# Editing a nanobody against a DUF1491 family protein

The target was a DUF1491 family protein from Pleomorphomonadaceae.

Target sequence: MRVTTDFWVSAYVRRRNDGGRFTAVVRRGSAEAGAVFVKISRLDGTADLFAPLPQAFFGEGETATTGGRIFEQVMVAAPEADVDSRLASERRFDPDCWIVESESRDGGHDLDVRSADDLG

Starting nanobody, numbered sequentially rather than by an antibody scheme: QVQLQESGGGLVQPGGSLRLSCAASGFTFSLYVMYWVRQAPEKGLEWVSTIGWDGSRTYYKDSVKGRFTVSRDNAKNTLYLQMNSLKPEDAAQYYCATVRYRGGRAHVYRGQGTQVTVSS

All structures and outcomes here were predicted by computation, and none was tested in the laboratory.

## Y32->E and W53->I

The first design combined Y32->E in CDR1 with W53->I in CDR2, and was predicted to bind far more weakly than the starting nanobody. Y32 had rested against target R86 and hydrogen-bonded to S89, while W53 had covered target M75 and A78. The edited nanobody could not be placed reliably on the target. Losing the aromatic surfaces plausibly mattered, but this design could not apportion the blame. The starting nanobody remained the working design.

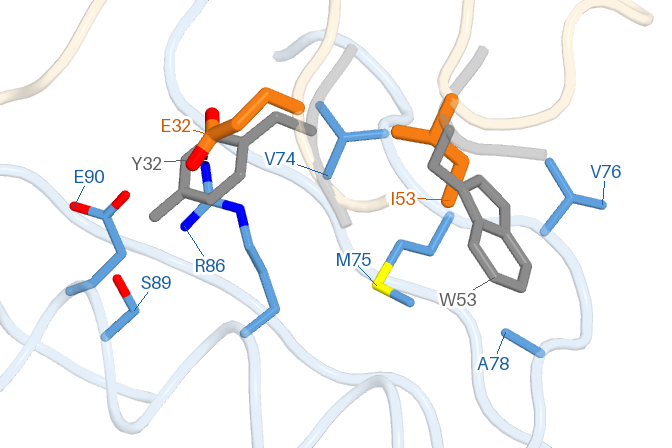
W53->I and Y32->E near target M75, A78, R86 and S89, with old side chains in gray, new ones in orange and target residues in blue. Here and below, any dashes link polar atoms that lie close in one sampled model; the discussion ignores those that don't recur across predictions.

## R102->F

The CDR3 edit R102->F left predicted affinity about the same. Arginine had hydrogen-bonded to the backbone of target F93, whereas phenylalanine lay against F93 and D94. Binder Y101 and A106 gained contacts with target A51 and P54, respectively, but binder G103 lost its backbone hydrogen bond to target D94. Added packing seemed to balance the lost polar contacts, and the edit was not kept.

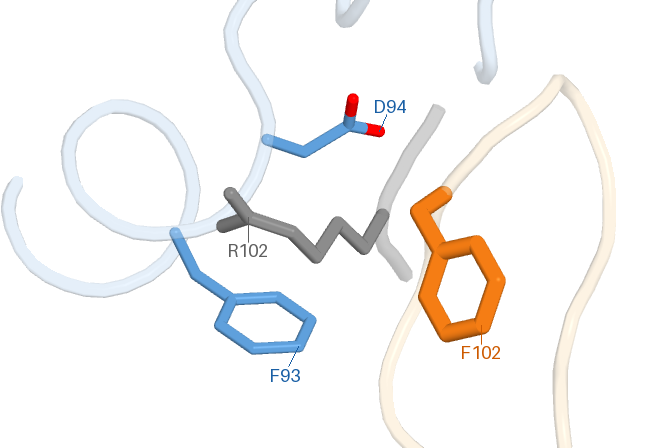
R102->F beside target F93 and D94.

## G103->P

With G103->P in CDR3, the nanobody was predicted to bind worse. The glycine backbone had hydrogen-bonded to target D94, and no dependable arrangement emerged for the proline design. That bond had disappeared at little net cost with R102->F, so the likelier problem was that proline's ring restricted the shape of the loop. The edit was discarded.

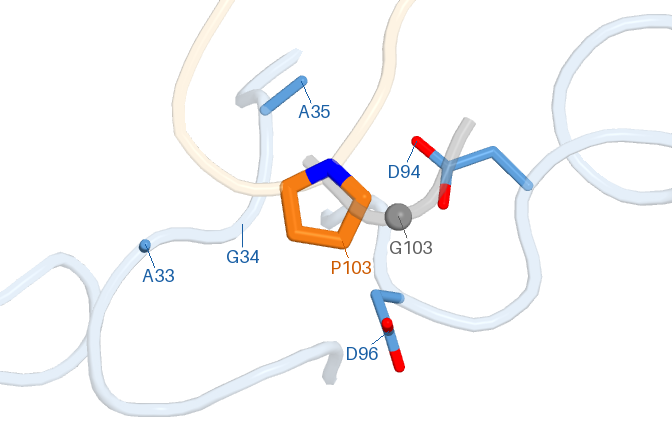
G103->P among target A33, G34, A35, D94 and D96.

## L31->I

The predicted effect of L31->I in CDR1 was negative. Leucine had touched target D82, S85 and R86, with a hydrogen bond from its backbone to R86. Isoleucine preserved all but the D82 contact, and binder Y59 picked up target A116. Isoleucine branches closer to the backbone than leucine does, a shape that may have fitted this helical surface less well. L31 stayed.

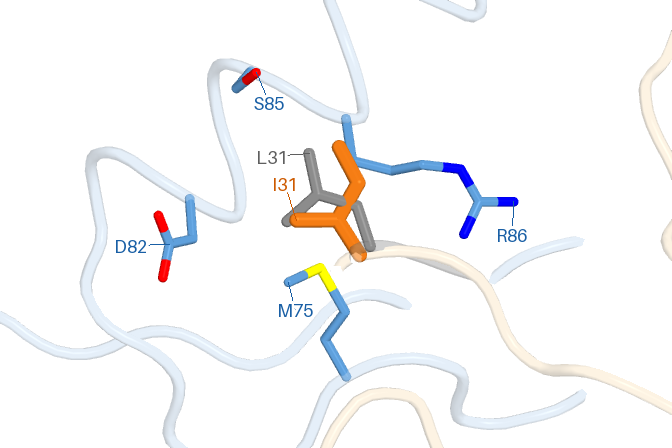
L31->I with target M75, D82, S85 and R86.

## W53->Y and Y101->L

Pairing W53->Y in CDR2 with Y101->L in CDR3 was computed to be roughly neutral. Y53 met target M75 and A78 as tryptophan had. L101 retained the packing against target A35, F37 and P52 but, lacking a hydroxyl, lost the hydrogen bond to the P52 backbone. Binder L45 also reached target F57. The edits could each have been harmless or could have offset one another, and the pair was not adopted.

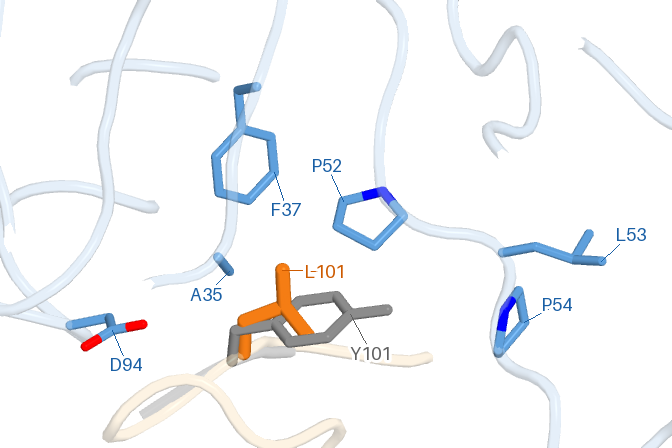
Y101->L near target A35, F37 and P52.

## L31->I and R102->W

A design carrying L31->I and R102->W was predicted to bind about as well as the working design. I31 held on to target R86 but lost D82 and S85. W102 exchanged arginine's hydrogen bond to target F93 for packing against F93 and D94.

Elsewhere, binder Y101 traded target A35 for A51, binder A106 reached target P54, and the hydrogen bonds from binder R100 to target S89 and from binder G103 to target D94 disappeared. Because L31->I alone had been unfavorable, tryptophan may have compensated for it. Neither edit was retained.

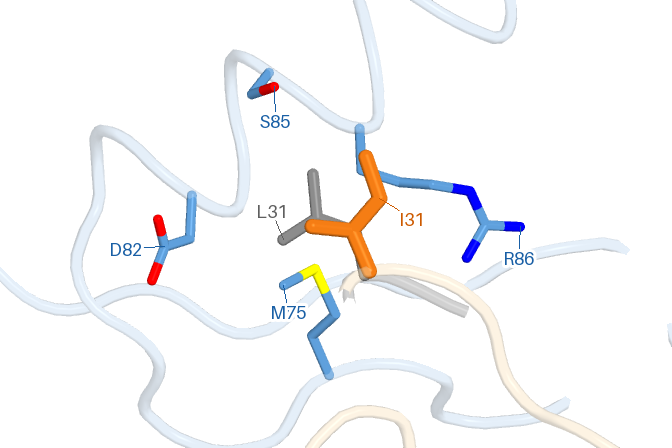
L31->I beside target M75, D82, S85 and R86.

## W53->Y

When W53->Y was made alone, predicted affinity increased. The smaller ring still lay against target M75 and A78, so its own contacts did not explain the gain. Farther away, binder Y32 gained a hydrogen bond to target E90, and binder Y101 gained packing against target A51 and E90. Binder R100 and G103 lost their hydrogen bonds to target S89 and D94.

The interface may have settled into a better overall fit. In hindsight, Y101->L had probably cancelled this benefit in the earlier pair. The Y53 nanobody became the working design.

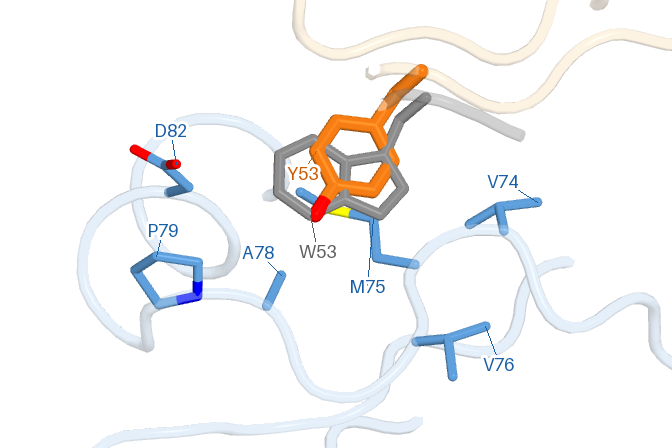
W53->Y with target M75, A78 and their neighbors.

## G103->A and R105->W

The CDR3 edits G103->A and R105->W were together computed to be favorable. Alanine only grazed target A33, as glycine had. R105 had lacked a stable partner, while W105 brushed target R2 and Q55. Such light contacts explained little. Alanine might have steadied the loop, or removing a positive charge near target R2 might have helped, but neither edit could be credited separately. Both entered the working design.

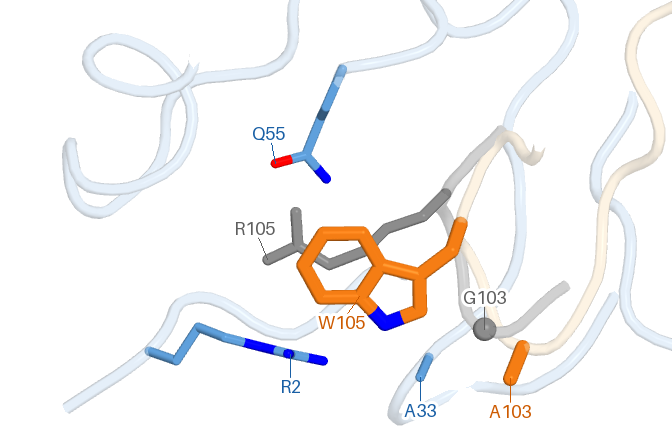
R105->W and G103->A near target R2, A33 and Q55.

## V99->G and Y101->H

Predicted affinity decreased sharply with V99->G and Y101->H in CDR3. V99 had contacted target P54, and Y101 had nestled among target F37, A51, P52 and E90. The new design's position on the target was uncertain. Glycine removed a hydrophobic side chain and histidine offered a smaller, more polar ring, so either could have undermined this largely nonpolar patch. Both were rejected.

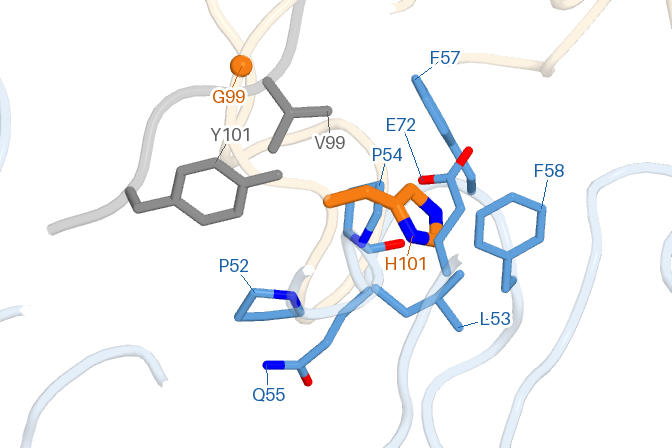
Y101->H and V99->G, overlaid on the earlier design's pose, near target P52, P54 and F57.

## Y32->E

On its own, Y32->E had a strongly negative predicted effect. Tyrosine had leaned on target R86 and hydrogen-bonded to S89 and E90. Glutamate stayed against R86 and formed a salt bridge with it, but lost those hydrogen bonds. Binder V2 and F27 also parted from target F93, and binder L31 lost its backbone bond to target R86.

The charge pair evidently could not replace tyrosine's particular fit, and nearby target E90 may have repelled the new carboxylate. The working design kept Y32.

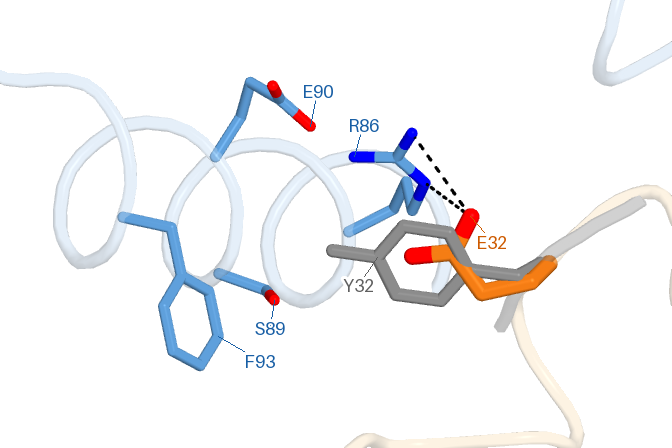
Y32->E with target R86, S89, E90 and F93.

## R57->S

The design with R57->S in CDR2 was predicted to bind much worse. Arginine had lain against target V76, whereas serine found no lasting contact. Binder V2 and F27 lost target F93, and binder Y101 lost target E90, although Y101 gained a hydrogen bond to the target P52 backbone and binder Y59 touched target S115. Arginine has a long hydrocarbon stem as well as a charge, and serine was probably too short to replace it. R57 was retained.

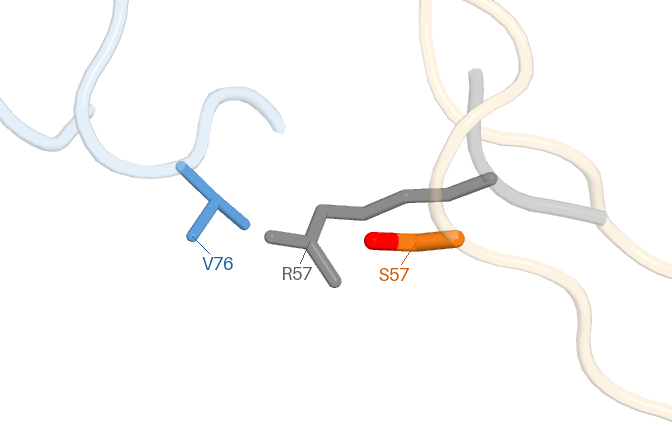
R57->S beside target V76.

## L31->T

L31->T was computed to be highly unfavorable. In the working design, leucine had contacted target S85 and R86, with its backbone bonded to R86. The threonine design yielded no trustworthy complex. Like isoleucine, threonine branches next to the backbone, and it is also smaller and more polar, which may explain the heavier penalty. The edit was dropped.

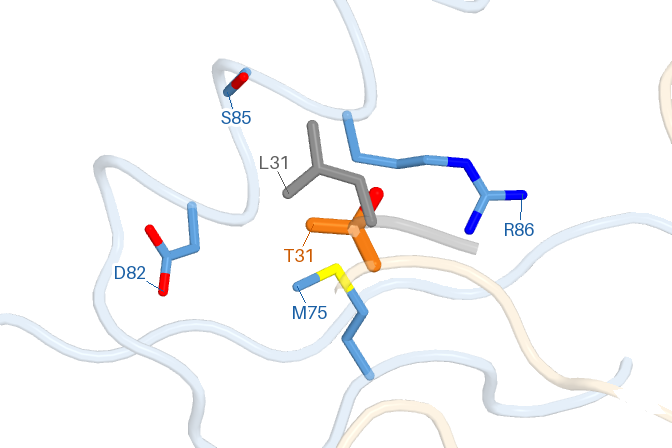
L31->T near target M75, D82, S85 and R86.

## Y35->S and Y101->W

Combining Y35->S in CDR1 with Y101->W in CDR3 greatly decreased predicted affinity. Y35 had pressed against target F57 and hydrogen-bonded to E72, while Y101 had occupied the patch around target F37 and P52. The new contacts could not be assigned with confidence. Serine may have left a gap, or tryptophan may have crowded its site, but the effects were not separated. Neither edit went forward.

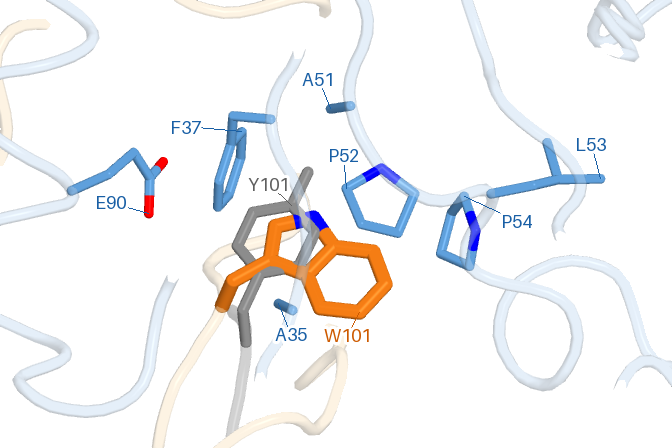
Y101->W among target F37, A51, P52 and E90.

## V108->L

With V108->L in CDR3, the nanobody was predicted to bind more tightly. Valine had reached only target F57, while leucine spanned P54, A56 and F57. The longer hydrophobic side chain plausibly covered this nonpolar surface more fully.

Other contacts shifted too. Binder W47 gained target L119, binder W105 gained target F58, and binder Y59 moved from target D117 to A116. Binder V37 and A106 lost target F57 and P54, respectively. L108 joined the working design.

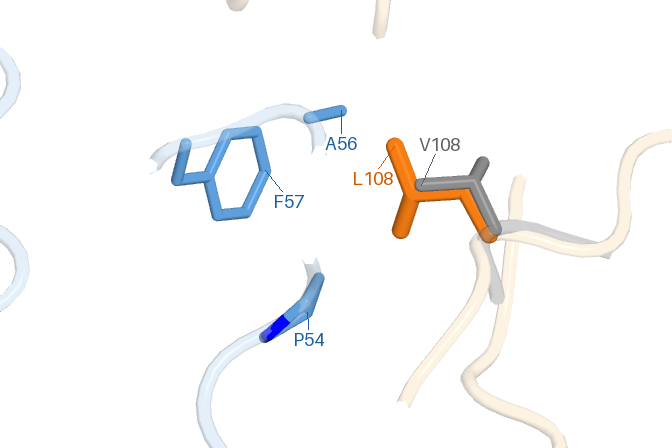
V108->L with target P54, A56 and F57.

## Y32->W

The Y32->W design was predicted to bind far more weakly. Tryptophan touched target R86 and S89 but did not reproduce tyrosine's hydrogen bonds to S89 and E90, and binder V2 and F27 again lost target F93. Binder L31 gained target D82, binder W47 shifted from target L119 to D117, and binder D62 came close to that same negatively charged D117. Taken with Y32->E, this suggested that the site needed both tyrosine's ring and its well-placed hydroxyl. The edit was set aside.

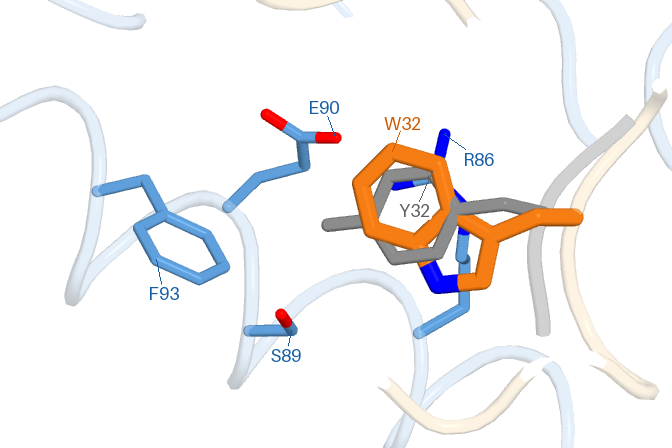
Y32->W beside target R86, S89, E90 and F93.

## Y35->T

Y35->T had a large negative predicted effect. Tyrosine had joined ring packing on target F57 to a hydrogen bond with target E72, and without it no convincing binding geometry was found. Threonine also bears a hydroxyl, but probably held it too near the backbone to serve. The same limitation could have affected the earlier serine design. Y35 remained.

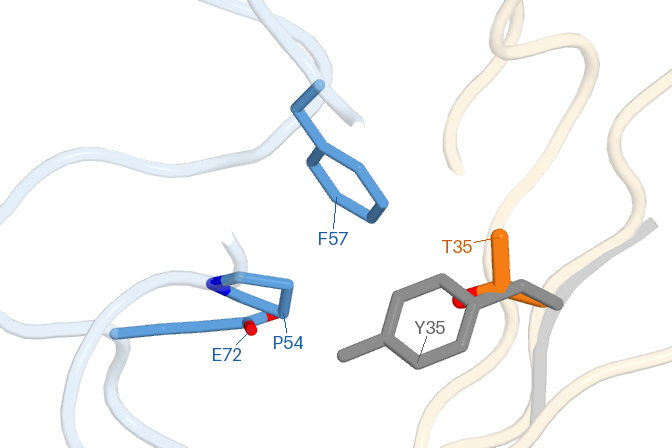
Y35->T near target P54, F57 and E72.

## Y59->F

Predicted affinity was essentially unchanged by Y59->F in CDR2. Both rings rested against target A116, suggesting that the hydroxyl contributed little here. The working design kept Y59.

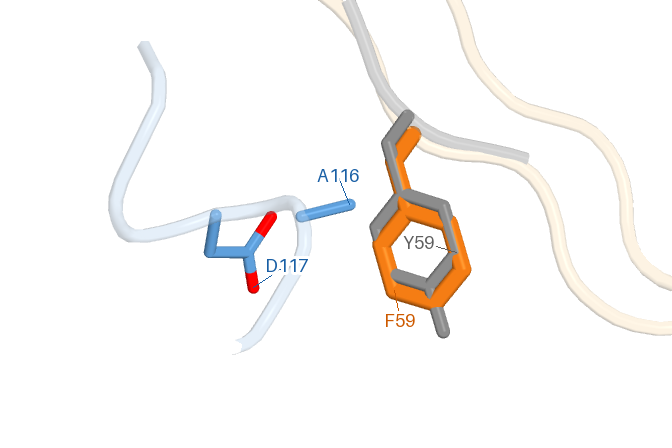
Y59->F with target A116 and D117.

## The design with W53->Y, G103->A, R105->W and V108->L

The best design overall carried W53->Y, G103->A, R105->W and V108->L. It was predicted to bind far better than the starting nanobody, and its interface was modelled with confidence.

Final sequence: QVQLQESGGGLVQPGGSLRLSCAASGFTFSLYVMYWVRQAPEKGLEWVSTIGYDGSRTYYKDSVKGRFTVSRDNAKNTLYLQMNSLKPEDAAQYYCATVRYRAGWAHLYRGQGTQVTVSS

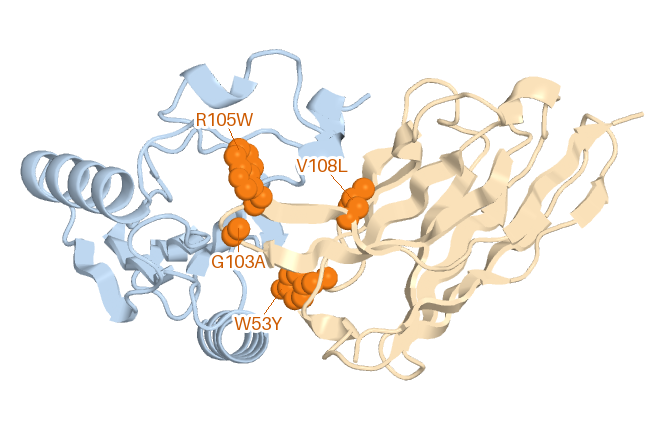
The whole final complex, with the target in pale blue, the binder in pale orange and side chains that differ from the start as orange spheres.

## What the target wanted from a binder

In CDR1, the predictions favored tyrosines that both packed and hydrogen-bonded: binder Y32 against target R86, S89 and E90, and binder Y35 against target F57 and E72. Leucine suited binder position 31, beside target S85 and R86. In CDR2, they favored tyrosine over tryptophan at 53, against target M75 and A78, and the long arginine at 57, against target V76. Either tyrosine or phenylalanine served at binder position 59.

In CDR3, the predictions favored hydrophobic coverage of the target stretch from A51 to F58, supplied by binder V99, Y101, W105, A106 and L108. The evidence was clearest for leucine at 108, because V99 and Y101 were edited only in pairs, and A103 and W105 were favorable as a pair.

The predictions argued against short polar replacements at binder positions 31, 35 and 57, isoleucine alone at 31, and proline at 103. At position 32, neither glutamate's salt bridge nor tryptophan's larger ring made up for the loss of tyrosine.